User: How does a small protein grip an exposed strand that offers backbone hydrogen bonds and greasy side chains, with charged residues all around? My target is the lysis protein from Enterobacterales, and my binder has 65 residues.

Target: MLSPSVIATVSLAVAVIDRIFFQRKQVIILNIGDSTDRGRAMAFPVMFKNKVHPLKGALIEYWLRDTNNPTTVINGKARTLDISKKGVNEEYLLIDKKYLTSGAWELHVRVTHGNCRWNPLYRLFPVQSHRQKSYSIQVGDK

Starting minibinder: GDDELRHEVVETPSEDGEHIFVTVELFDPNGNKLITVTFIVYVEEPLPSLAENRAMVLDAYRRAQ

Expert: It has to satisfy backbone and side chains together. The binder's third strand pairs with target Val88, Glu90 and Tyr92 through the backbone of Thr36 and Thr38. Its helix reaches target Met47 and Glu90, and its loops form salt bridges with target Arg40 and Lys77. All structures and outcomes here are computed, not measured.

User: Is V41Q expected to keep, gain or lose binding?

Expert: It is likely to keep it. Neither valine nor glutamine at this third-strand position makes a lasting contact with the target. The starting design remains the reference, meaning the best design so far.

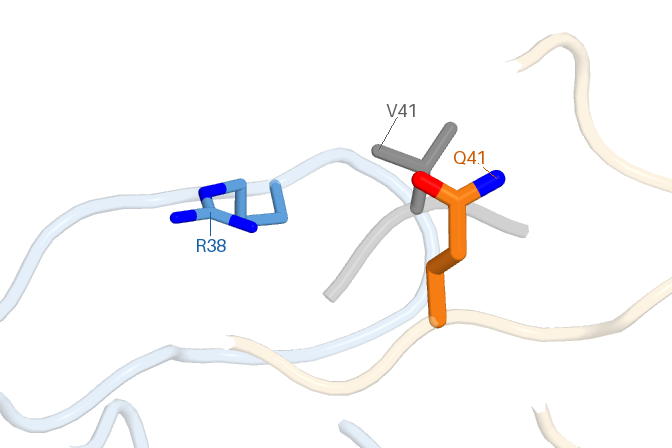
V41Q near target Arg38, with the old side chain gray, the new one orange and target residues blue. Dashes in these pictures mark polar contacts in a single prediction; a bond that most other predictions lack is treated as absent in the text.

User: Hypothetically, would F39L make binding worse or better?

Expert: Far better, by prediction. Phenylalanine and leucine both rest against target Tyr92 from the third strand, so the contacts alone don't explain the gain. The smaller, more flexible leucine may fit the ring more comfortably. This design becomes the reference.

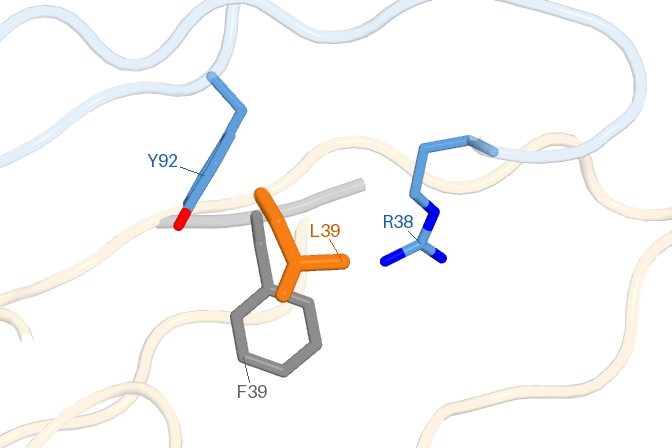
F39L with target Arg38 and Tyr92.

User: Does K33L improve complementarity at the interface?

Expert: Yes, predicted binding improves. In a binder loop, Lys33 only grazes target Lys85 and Lys86, whereas leucine settles against Lys85. It probably removes charge repulsion and covers the hydrocarbon part of that lysine. K33L joins F39L in the reference.

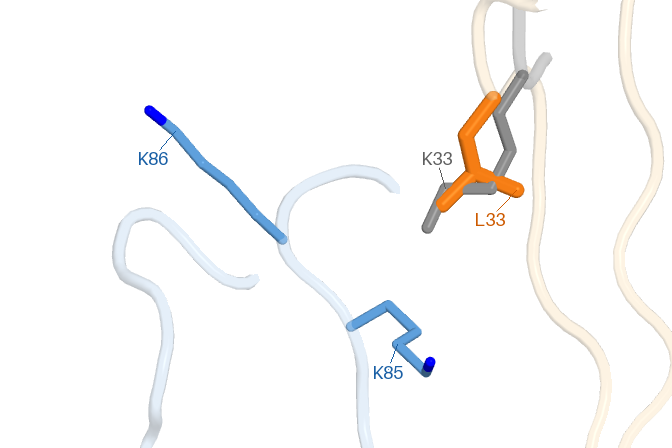
K33L with target Lys85 and Lys86.

User: I'm worried T36Y might wreck binding. Should I be?

Expert: Yes, binding is predicted to worsen sharply. Binder Thr36 touches target Lys85 and makes backbone hydrogen bonds with Val88 and Glu90. Tyrosine meets target Asn89 instead and keeps only the Glu90 bond. Binder Phe21 also leaves target Ile83, and binder Glu25 loses its salt bridge to Lys85. The ring may disturb the strand pairing, and Thr36 stays.

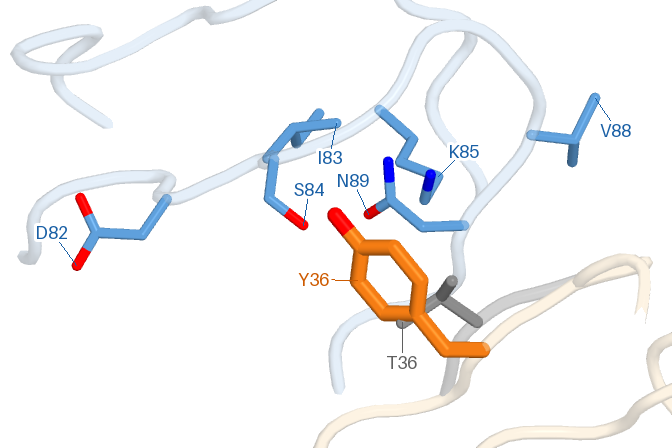
T36Y with target Ile83, Lys85, Val88 and Asn89.

User: Evaluate A60E against the reference.

Expert: It probably underperforms by a wide margin. Ala60, on the binder's helix, just brushes target Met47 and Glu90. With glutamate, no reliable bound arrangement emerges, so crowding or repulsion from Glu90 is only a guess. The mutation is dropped.

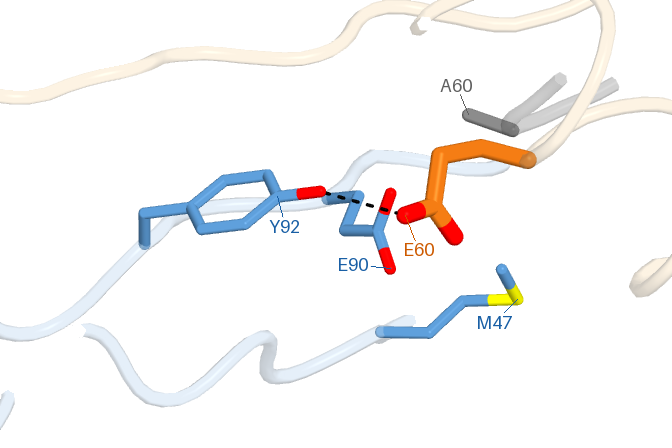
A60E with target Met47, Glu90 and Tyr92.

User: Tell me what L33F does to affinity.

Expert: It lowers predicted affinity. Phenylalanine still lies against target Lys85, but binder Thr36 loses touch with that lysine, and binder Phe21 with target Ile83. A rigid ring may suit this loop less well than leucine, which is retained.

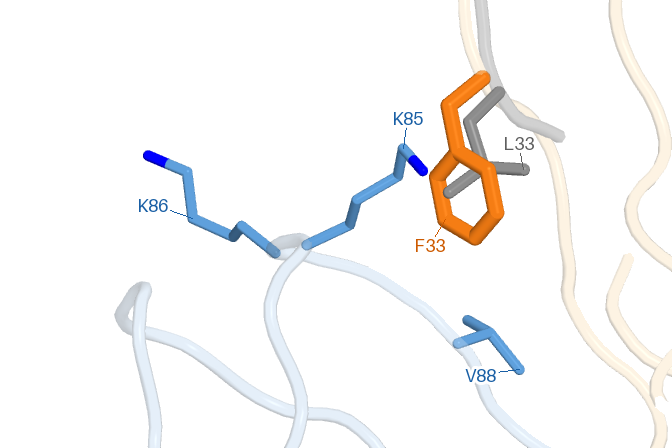
L33F with target Lys85, Lys86 and Val88.

User: Should the E45D design keep, gain or lose binding?

Expert: It is expected to keep it. Binder Glu45 sits in a loop at the fringe of target Arg40, and the shorter aspartate has no persistent contact. There seems little to lose here, and the reference stands.

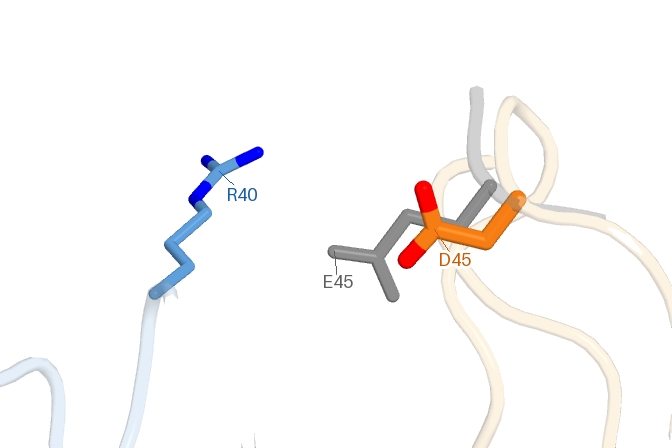
E45D with target Arg40.

User: Would T38G make this a worse binder or a better one?

Expert: Neither, as modelled. Glycine preserves the backbone hydrogen bonds to target Glu90 and Tyr92 but gives up threonine's contact with Glu91. Binder Phe21 also parts from target Arg79 and Ile83, and binder Thr36 from target Lys85. This suggests the backbone matters most at position 38. The reference keeps threonine.

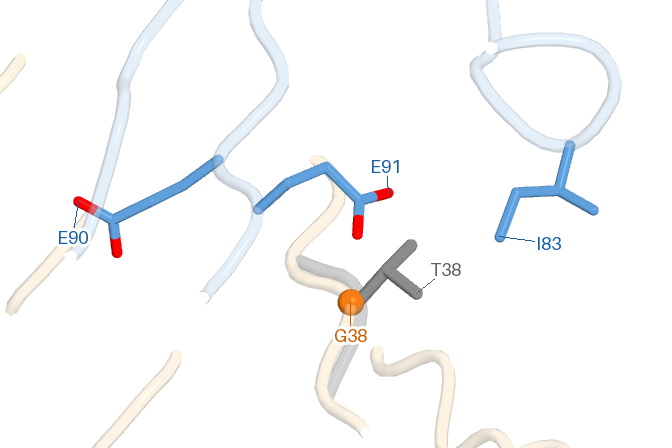
T38G with target Ile83, Glu90 and Glu91.

User: Does T36F improve the fit to the target?

Expert: No, computed binding worsens greatly. Phenylalanine reaches target Ile83 and Asn89, but the Val88 backbone bond and the Lys85 contact disappear. Binder Glu25 loses its salt bridge, and binder Phe21 separates from target Arg79 and Ile83. The likeness to tyrosine points to the ring rather than the hydroxyl. The design is set aside.

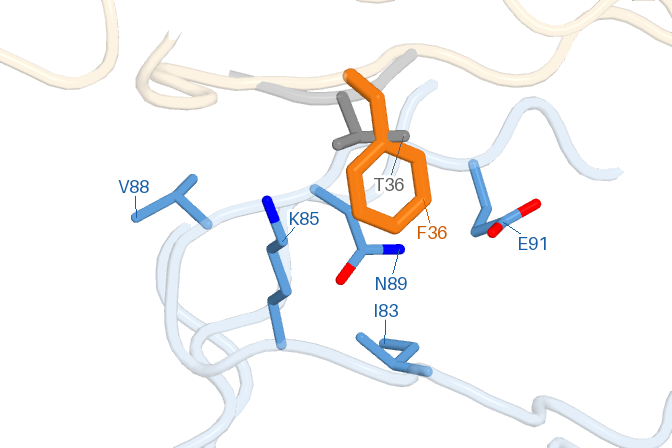
T36F with target Ile83, Lys85, Val88, Asn89 and Glu91.

User: Should I worry that A60F might harm binding?

Expert: Yes, a large loss is predicted. Alanine's light touch on target Met47 and Glu90 gives way to a complex too uncertain to interpret. Since an uncharged ring fares as poorly as glutamate, size is a plausible shared cause. Binder Ala60 stays.

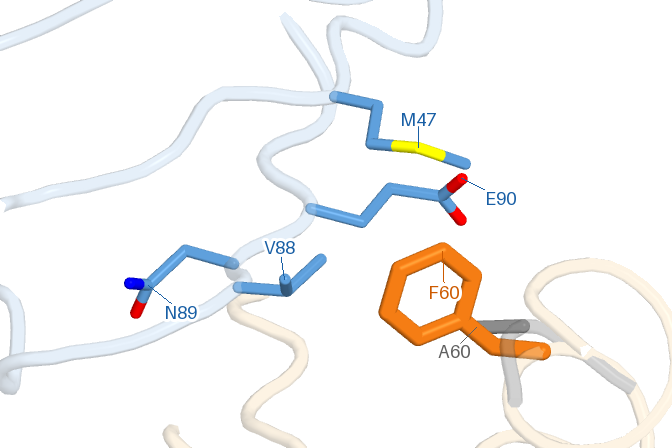
A60F with target Met47, Val88, Asn89 and Glu90.

User: How does Y42F compare with the reference?

Expert: It probably matches it. Either ring on the binder's third strand lies against target Arg40 and Leu94, and phenylalanine also touches Ala41. The hydroxyl appears dispensable, but the reference is unchanged.

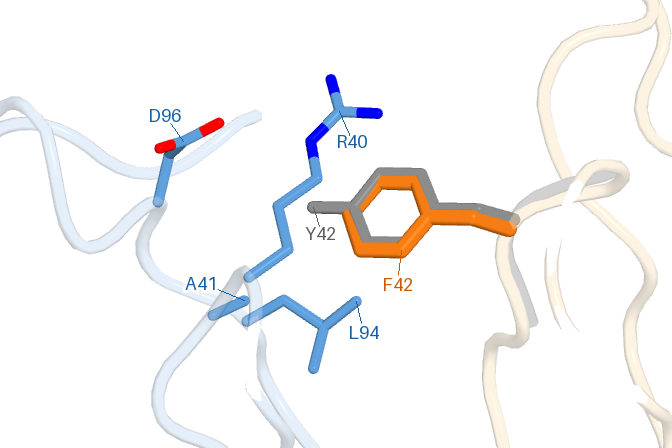
Y42F with target Arg40, Ala41, Leu94 and Asp96.

User: What does T38S do to affinity?

Expert: It leaves predicted affinity about the same. Serine maintains the backbone pairing with target Glu90 and Tyr92, while the Glu91 contact goes, as does binder Phe21's contact with target Ile83. As with glycine, threonine's methyl group seems to add little. Thr38 remains.

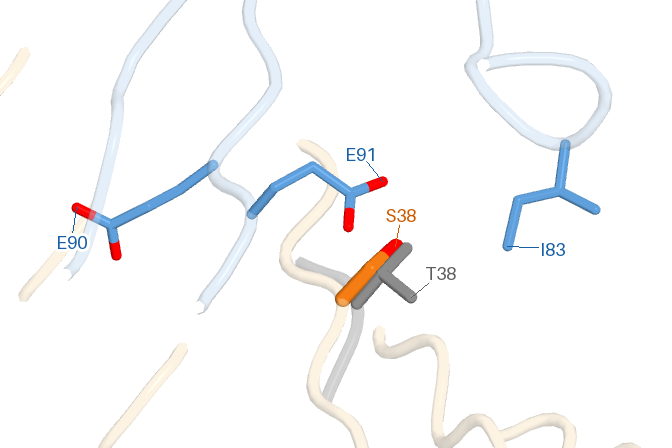
T38S with target Ile83, Glu90 and Glu91.

User: Is the T36H design likely to keep, gain or lose binding?

Expert: It is likely to lose a great deal. Histidine trades target Lys85 for Asn89 and keeps the backbone bond to Glu90, but not to Val88. Binder Glu25 again loses target Lys85, and binder Phe21 loses Arg79 and Ile83. Even a smaller, polar ring apparently cannot replace the compact, strand-favoring threonine, so the reference holds.

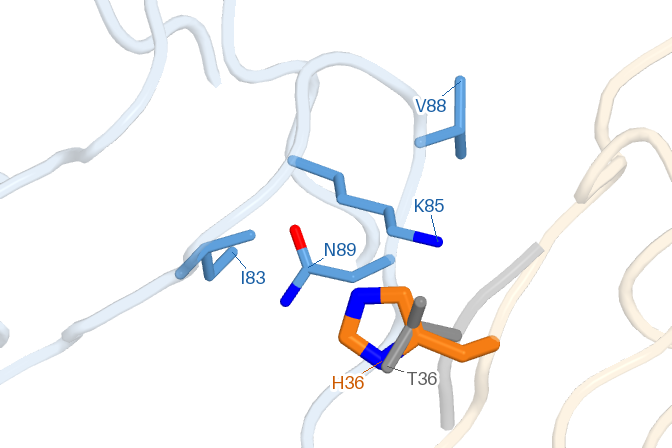
T36H with target Ile83, Lys85, Val88 and Asn89.

User: Would binding be worse or better with A64E?

Expert: Neither, according to the prediction. Like alanine, glutamate on the binder's helix contacts target Met47, and it extends to Val88 as well. Position 64 seems to have room that position 60 lacks. The mutation is not carried forward.

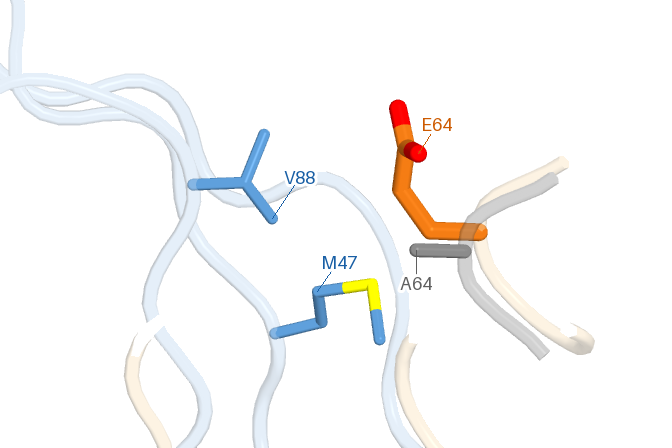
A64E with target Met47 and Val88.

User: Does R63V make the interface more complementary?

Expert: No, modelled binding worsens. Arg63 on the binder's helix forms a salt bridge with target Glu90, which valine exchanges for a nonpolar contact with target Met47. That apparently fails to repay the lost charge pair, so arginine stays.

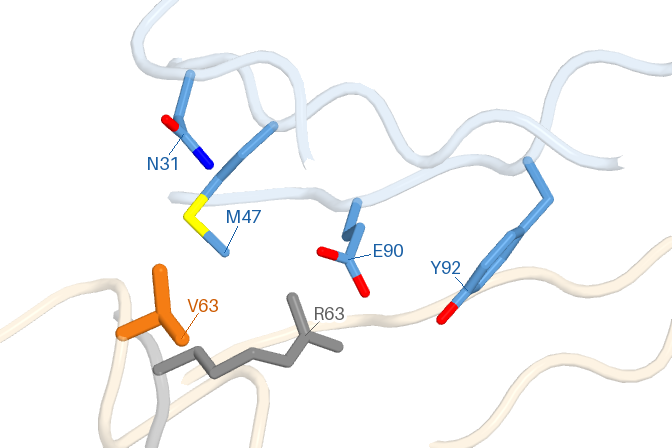
R63V with target Asn31, Met47, Glu90 and Tyr92.

User: I'm concerned I40P might spoil binding. Should I be?

Expert: No, it is predicted to enhance it greatly. Binder Ile40, in the third strand, contacts target Leu94, while proline meets both Leu94 and Tyr92. Binder Met56 also comes against Tyr92, although binder Phe21 and Thr36 lose their packing with target Ile83 and Lys85, respectively. Proline often disrupts strands because it lacks an amide hydrogen, but Ile40 has no backbone hydrogen bond to the target to forfeit. The ring may let the binder close around Tyr92. This design becomes the reference.

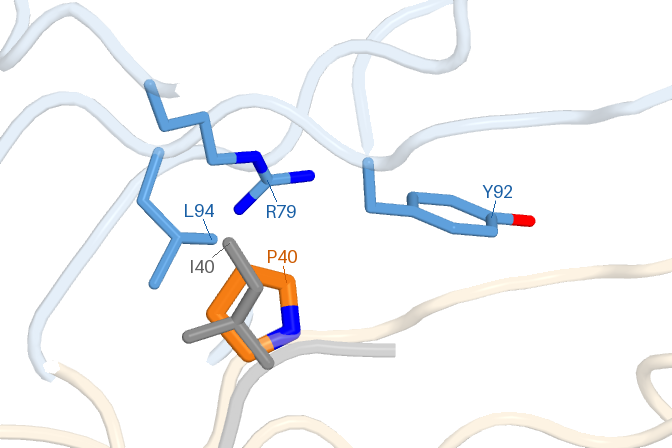
I40P with target Arg79, Tyr92 and Leu94.

User: Which design ranks best overall?

Expert: F39L/K33L/I40P, which is predicted to bind far better than the start and has a confidently modelled interface.

Its sequence: GDDELRHEVVETPSEDGEHIFVTVELFDPNGNLLITVTLPVYVEEPLPSLAENRAMVLDAYRRAQ

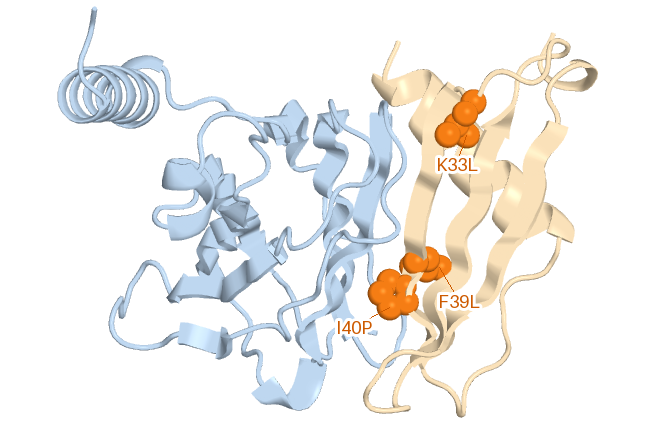
The whole F39L/K33L/I40P complex, with the target pale blue, the binder pale orange and the mutated side chains as orange spheres.

User: What does this target want from a binder?

Expert: The predictions favor a strand whose backbone pairs with target Val88, Glu90 and Tyr92 through binder positions 36 and 38. Threonine is preferred at 36, where every ring tried costs the Val88 bond, while 38 also accepts serine or glycine.

Around target Tyr92 and Leu94, they favor compact nonpolar residues, leucine at binder position 39 and proline at 40, with either tyrosine or phenylalanine at 42. Beside target Lys85, leucine at binder position 33 ranks above lysine and phenylalanine. On the binder's helix, they favor a small alanine at 60 and an arginine at 63 to pair with target Glu90. Binder positions 41, 45 and 64 tolerate the mutations tried.

The changes to avoid, on these predictions, are rings at 36, bulk at 60, phenylalanine at 33 or 39, a lysine facing target Lys85, and giving up the salt bridge to target Glu90.